The target was an archaeal protein containing a type IV restriction endonuclease Mrr domain: MDVLKFHNPNEFPYEAFVERRVSEHFQNAGYEVSTEIAFLDLHFKSAGKGGEWRIECKGETSSIGVDFNTGIGQILKRMDDENSNYALALPETQKFRRQTKQIPPAVRKKLKLYWIWVNEKGDIKIENP

The starting design was a 63-residue minibinder: MSSWQIIVEILYYVFYYYSYAAGKGGGSDDDDNDAFMPKKQSAFRIVEAMDDEDDAEEALRRR

In silico complex, binder last:
Amino acid sequence: MDVLKFHNPNEFPYEAFVERRVSEHFQNAGYEVSTEIAFLDLHFKSAGKGGEWRIECKGETSSIGVDFNTGIGQILKRMDDENSNYALALPETQKFRRQTKQIPPAVRKKLKLYWIWVNEKGDIKIENP
Amino acid sequence: MSSWQIIVEILYYVFYYYSYAAGKGGGSDDDDNDAFMPKKQSAFRIVEAMDDEDDAEEALRRR
């Protein structure tokens, strides 16, 4: 590890950290990983309760607003099954908190769109729509 | 097509065009990001007005 700038992509708040922590959370909760949908960051199915989850992960970049809006488009493209659970997984930062507030609560509720927050300790908080 | 699917499709087209139009701009007045923002807000207003029961039975009394 010879990086002098300390931009480790596997640490908070970067996308790889977010994706790994969310994947660990759902697998520890008993979900099975699915790969049947190409280009979807995370896809989980439960044999019991909990259902199916389709999740796009975002991390901090130089263009958070553009990347957040792109993430919304990506998850909307996956919304072809009303019975699945859909989420964006985001690092819990002030910048991402501001971005999520651009989505009116009524719109989010109609979409049934979850936020999955990953803090710097790797704790998971799922915010219901 | 369910109302949920219609809502998803409306928003997808708006967000798709936003990601396509978000090139390097840097200018302020003619930035594609600024031009995209009004369309996104308009789509949110349309979706907010699309209630299953309000549209079918209790249509807003604005008539």

The site lay mostly on target helices and neighbouring loops. On the binder's first helix, Trp4, Val8, Leu11, Tyr12 and Phe15 covered a hydrophobic stretch that included target Ile72, Leu76, Met79 and Leu111. Phe44, on its second helix, rested against target Ile103, Pro104 and Val107, while the end of that helix and the following loop surrounded target Lys110. All structures and outcomes here were computed rather than measured, and real binding may differ.

Trial 1 made the replacements Tyr13Gly + Ala22Leu + Phe44Val in the binder, and predicted affinity decreased. Only Phe44 had been in steady contact, and valine probably covered less of the patch around target Pro104. Glycine may also have loosened the first helix. The variant could not be placed reliably, so its contacts were unknown.

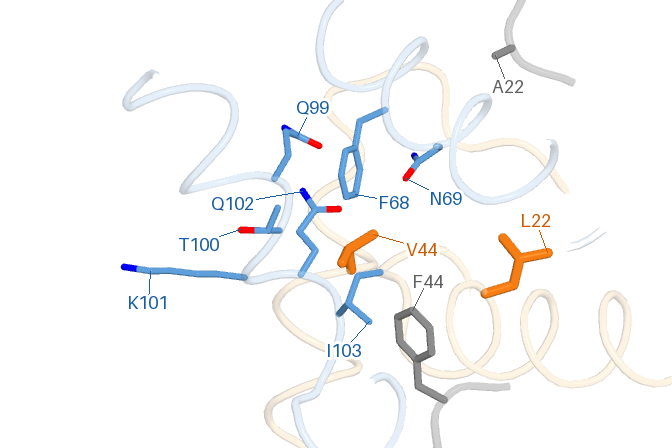
Phe44Val and Ala22Leu are overlaid on the earlier pose near target Asn69, Gln102 and Ile103, with old side chains gray, new ones orange and target residues blue. Only one of the repeated predictions is pictured each time, with dashes for its possible hydrogen bonds; the description keeps to bonds found in a majority of the models.

In trial 2, Phe15Thr + Asp51Gln scored below the starting design. Phe15 had lain against target Asn69, Ile72 and Leu76, and Asp51 had formed a salt bridge with target Lys110. No dependable binding mode emerged, and either the lost ring or the lost charge could have been responsible.

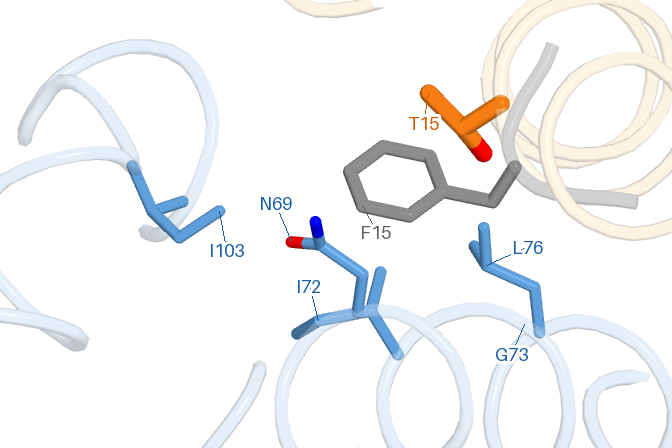
Phe15Thr is shown with target Asn69, Ile72 and Leu76.

With Tyr12Gln + Glu48Phe in trial 3, the modelled interface deteriorated. Tyr12 had contacted target Leu76 and Lys77, and the side chain of Glu48 had sat beside target Pro104 and Val107. Glutamine offered less packing surface and phenylalanine may have been too bulky, but the complex was too uncertain to tell.

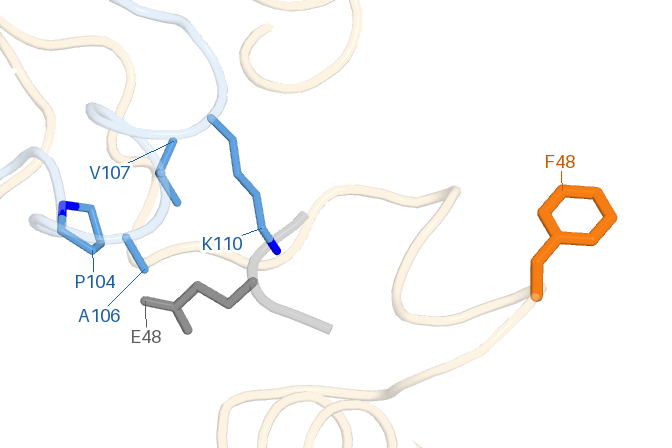
Glu48Phe is overlaid on the earlier pose beside target Pro104, Val107 and Lys110.

Trial 4, Ile7Met + Leu11Glu + Phe44Lys, was computed to be unfavorable. Ile7 had leaned on target Lys110, and Leu11 on target Leu76 and Leu111. Charges now occupied hydrophobic contact positions on both binder helices, and the cost of burying them may explain why no clear arrangement was found.

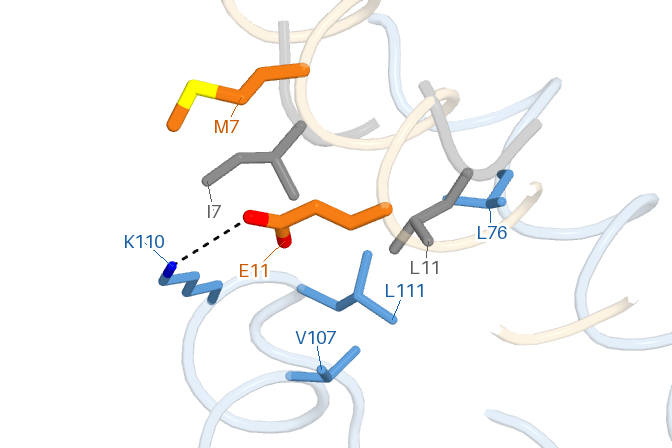
Leu11Glu and Ile7Met appear with target Leu76, Lys110 and Leu111.

The variant in trial 5, Trp4Arg + Leu11Val, was predicted to bind worse. Trp4 had nestled among target Met79, Asp81, Glu82, Tyr86 and Leu111, hydrogen bonding to the backbone of the last. The new contacts were unresolved, but arginine plausibly substituted poorly for the broad ring, and valine had less reach than leucine.

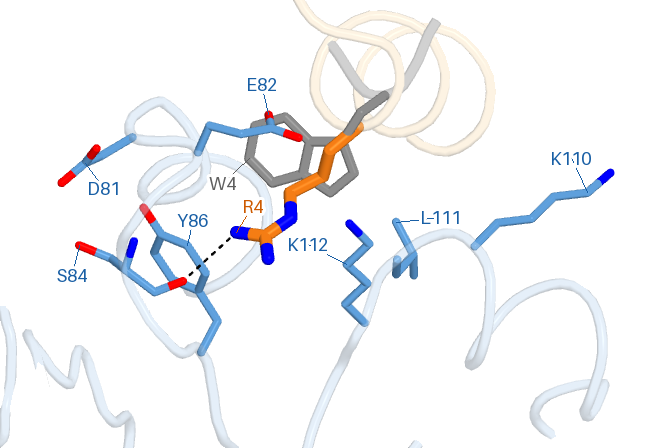
Trp4Arg is shown among target Asp81, Glu82, Tyr86 and Leu111.

Trial 6 introduced Phe15Ile + Met50Val and scored below the start, with no trustworthy placement. Met50, in a binder loop, had bonded to target Lys110 through its backbone, which valine could also do. The missing aromatic face against target Ile72 and Leu76 was therefore the likelier cause.

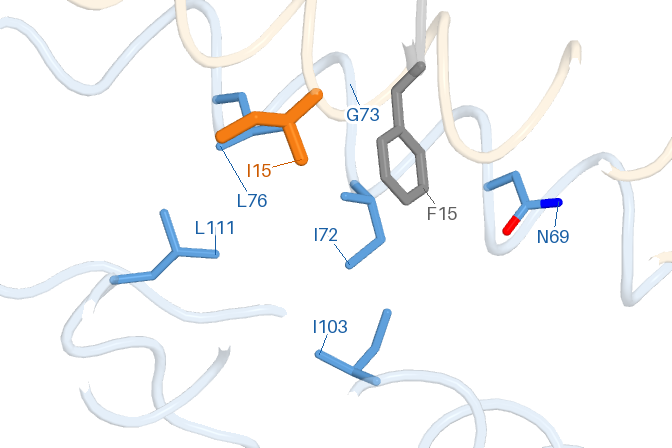
Phe15Ile is overlaid on the earlier pose near target Asn69, Ile72 and Leu76.

After Val47Ala + Glu48Ile in trial 7, predicted affinity decreased. Both original residues, late in the second helix, had touched target Val107 and offered backbone hydrogen bonds to target Lys110. Alanine may have left a gap there, although the variant's position was too doubtful to confirm it.

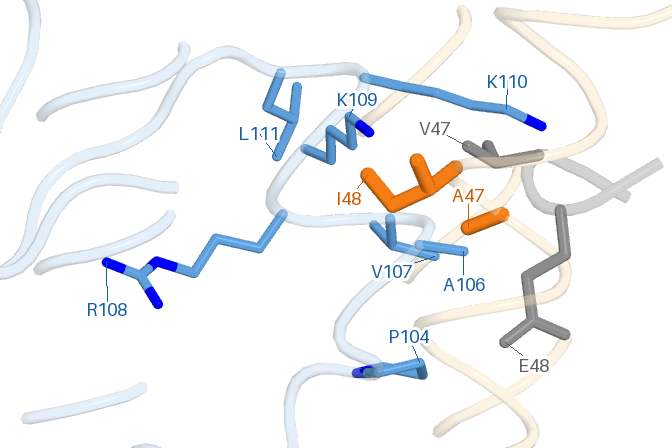
Glu48Ile and Val47Ala are overlaid on the earlier pose by target Ala106, Val107 and Lys110.

Trial 8 tested Tyr16Asp + Lys40Leu, which scored far above the start and became the running best. Binder position 16 had no steady contact before or after. Lys40 had only grazed target Asn69 and Gln102, and leucine made no lasting contact in its place. The contacts did not explain this large gain.

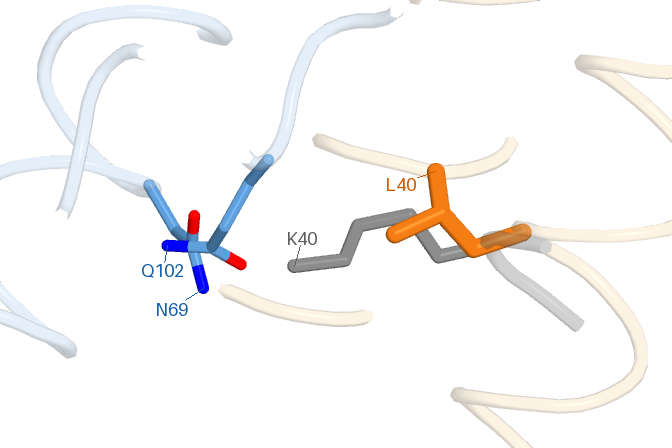
Lys40Leu is shown with target Asn69 and Gln102.

In trial 9, Glu48Ile + Met50Ile improved the modelled interface, and both were kept. Ile48 retained the contact with target Val107 and added target Ala106, suggesting that a nonpolar side chain suited this surface. Ile50 preserved its backbone hydrogen bond to target Lys110, although those from binder positions 47 and 48 disappeared, as did a contact between Ile7 and target Leu111. In hindsight, Val47Ala looked the likelier problem in trial 7, though the backgrounds differed.

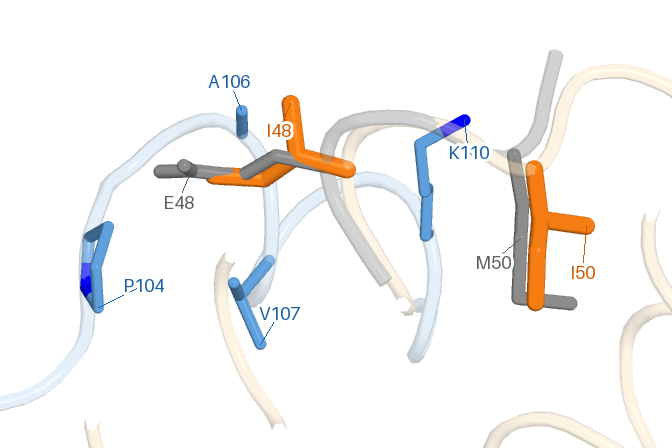
Glu48Ile and Met50Ile appear beside target Ala106, Val107 and Lys110.

Trial 10 combined Val8Ala + Phe44Gln + Ile48Lys, and predicted affinity decreased sharply. Val8 had touched target Leu76 and Met79, while Phe44 and Ile48 had covered the patch around target Val107. Stripping hydrophobic surface from both helices probably accounted for the absence of a credible complex.

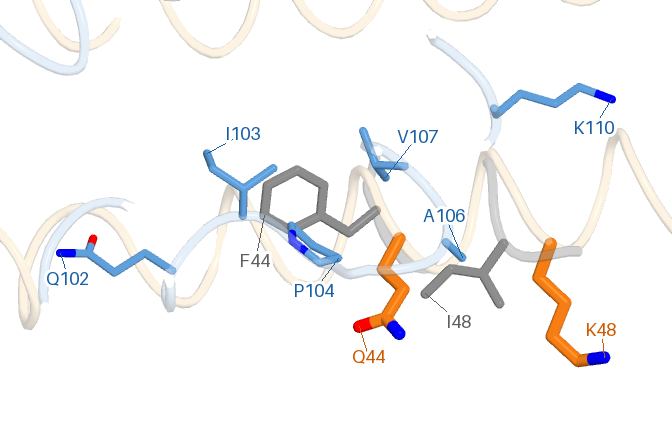
Phe44Gln and Ile48Lys are shown with target Ile103, Pro104, Ala106 and Val107.

Ala22Leu + Arg63Gln, in trial 11, was predicted to bind better and was carried forward. Where alanine had made no steady contact, Leu22 reached target Val66, extending the first helix's hydrophobic face. Binder position 63 stayed out of the interface, making leucine the more plausible contributor, though it was never tested alone.

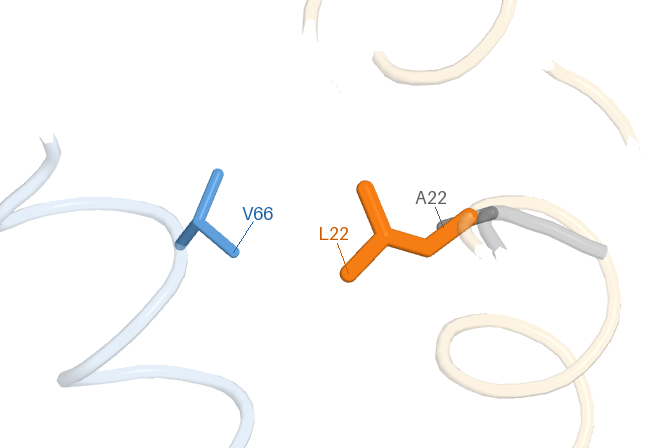
Ala22Leu is shown next to target Val66.

Trial 12, Phe36Ser + Val47Leu, scored far below the running best and could not be positioned with confidence. Phe36 had merely brushed target Asn69, but its ring may have supported the binder's own fold. Val47 had sat against target Val107, where the longer leucine may have fitted poorly.

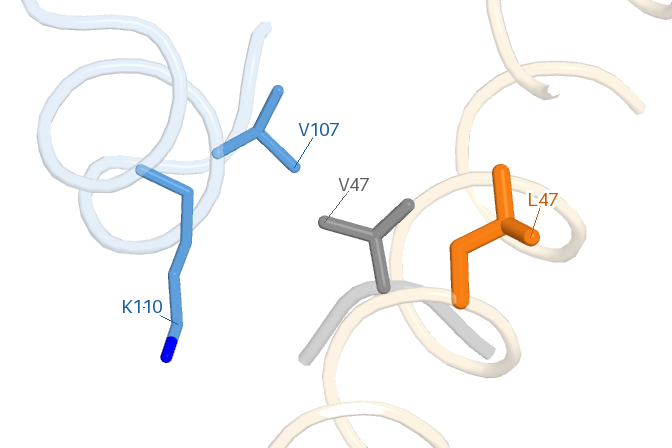
Val47Leu appears with target Val107 and Lys110.

In trial 13, Trp4Tyr + Phe15Tyr + Leu22Ile left predicted affinity about unchanged, and none was kept. Tyr4 held the hydrogen bond to the backbone of target Leu111 and gained target Lys110, but lost target Asp81, Tyr86 and Lys112. Tyr15 still met target Asn69, Ile72 and Leu76, whereas Ile22 scarcely reached target Val66. Contacts along the second helix also shifted. Exchanging one aromatic ring for another appeared tolerable.

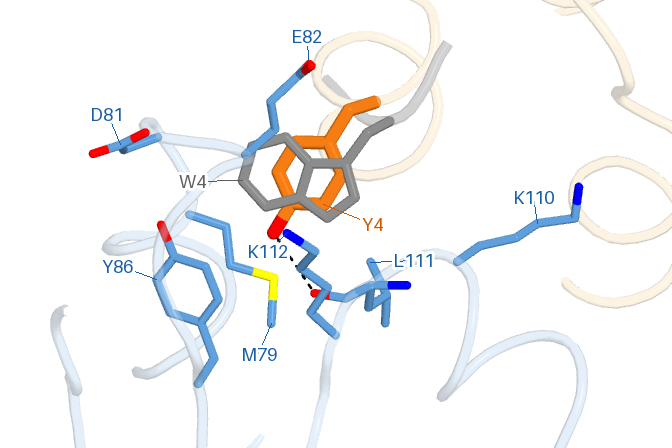
Trp4Tyr is shown among target Met79, Glu82, Tyr86 and Leu111.

With Phe36Leu + Phe44Asn in trial 14, the modelled interface deteriorated greatly, leaving no reliable geometry. Small, polar asparagine was presumably a poor cover for target Ile103, Pro104 and Val107. Yet Phe36, despite its marginal contact, had also been replaced in trial 12, so its loss may have mattered too.

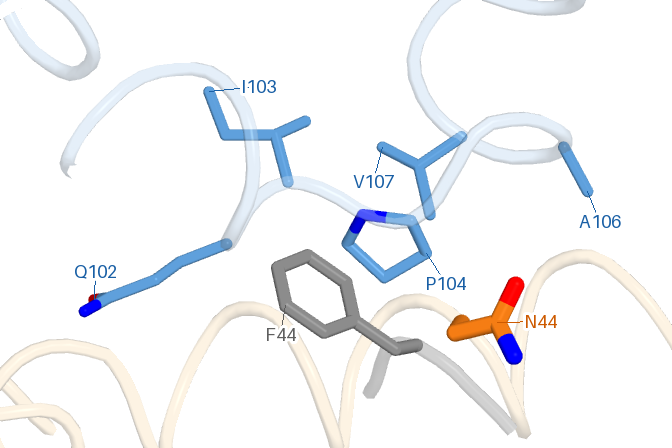
Phe44Asn appears with target Ile103, Pro104 and Val107.

Trial 15 brought Ser19Asp + Asp32Val + Phe44Tyr, which was computed to be favorable and became the running best. Unlike serine, Asp19 formed a salt bridge with target Lys77. Tyr44 kept the contacts of phenylalanine, consistent with a need for a ring there, and binder position 32 remained without a steady partner. Elsewhere, binder Asp29 and Asn33 came against target Val66, and Asn33 hydrogen bonded to target Asn69, while Val8 lost target Leu76 and Ile48 lost target Ala106. The new contacts may have outweighed those losses.

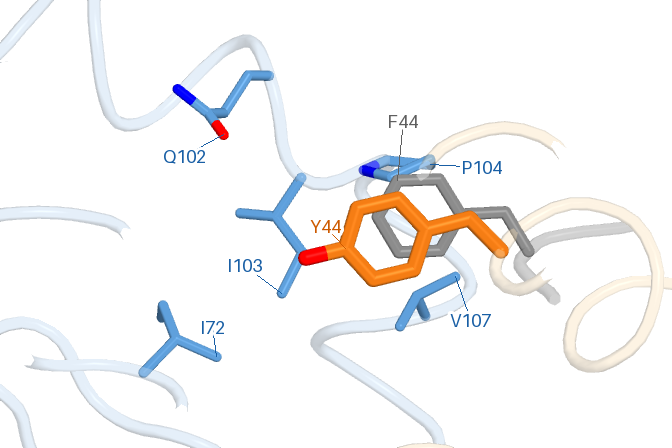
Phe44Tyr is shown with target Ile72, Ile103, Pro104 and Val107.

For Gly23Ala + Asp29Arg in trial 16, predicted affinity increased, and both were retained. Ala23, like glycine, made no steady contact, but it may have stabilized the first helix. Arg29 lay against target Val66 as aspartate had, perhaps helped by its longer aliphatic stem. Binder Tyr18 also gained contact with target Thr70, and binder Asp30 a hydrogen bond to target Ser63.

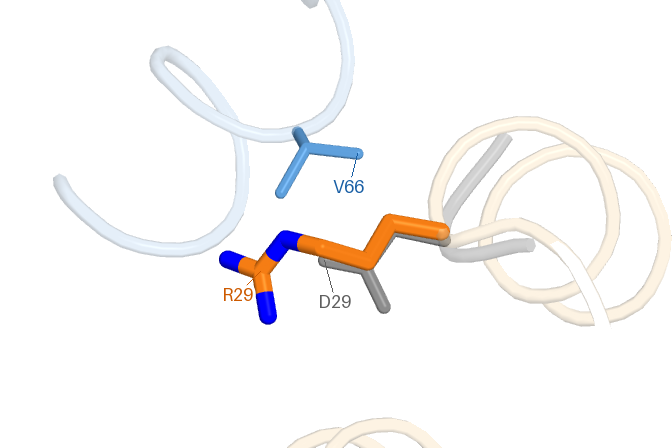
Asp29Arg appears beside target Val66.

Trial 17, Asp30Tyr + Met37Ser + Ile50Gln, was predicted to bind far worse. Asp30 had bonded to target Ser63, Met37 had rested on target Gln102, and the backbone of Ile50 had engaged target Lys110. Bulky tyrosine and short serine may have disrupted the first two contacts, but no convincing complex was available to show it.

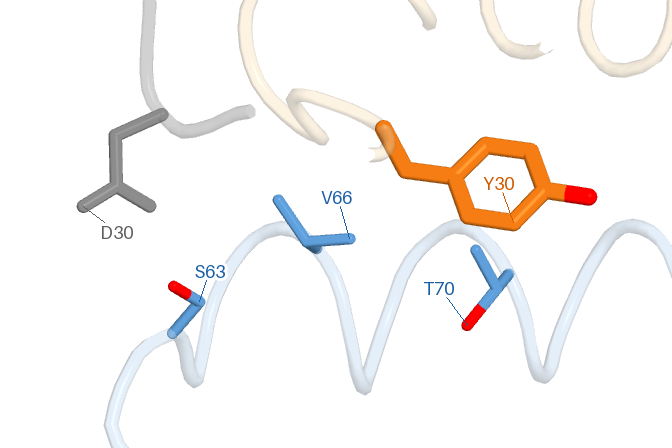
Asp30Tyr is overlaid on the earlier pose near target Ser63, Val66 and Thr70.

The best design overall came from trial 16 and accumulated the replacements of trials 8, 9, 11, 15 and 16. It scored far above the start, with a confidently predicted interface: MSSWQIIVEILYYVFDYYDYALAKGGGSRDDVNDAFMPKLQSAYRIVIAIDDEDDAEEALRRQ

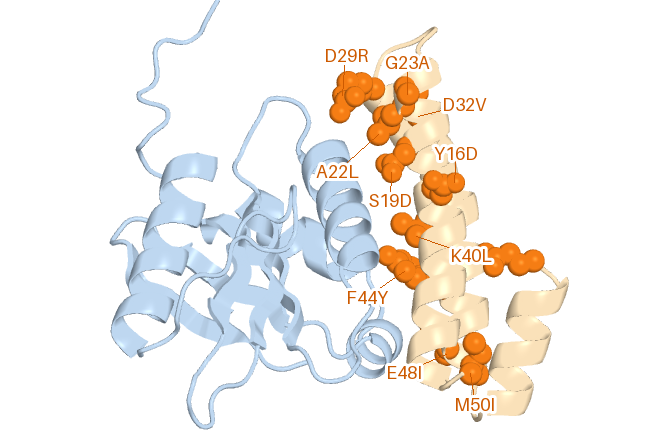
The whole final complex is shown with the target pale blue, the binder pale orange and side chains that differ from the start as orange spheres.

Taken together, the predictions favored a binder whose first helix laid aromatic rings at positions 4, 12 and 15 and aliphatic side chains at 8 and 11 over target Ile72, Leu76, Met79 and Leu111, with leucine at 22 reaching target Val66. On the second helix they favored phenylalanine or tyrosine at 44, valine at 47 and isoleucine at 48 against the patch around target Pro104 and Val107. Polar contacts completed the interface: binder Asp19, Asp30 and Asn33 paired with target Lys77, Ser63 and Asn69 respectively, and the backbone around binder position 50 held target Lys110. The binder pair Asp16 and Leu40 was also strongly favored, for reasons the contacts left open.

Because replacements always came in groups, the preferences at single positions remained inferences. The predictions argued against losing the rings at binder positions 4, 12, 15, 36 and 44, resizing Val47, and putting charged or smaller side chains into the hydrophobic centre of the interface.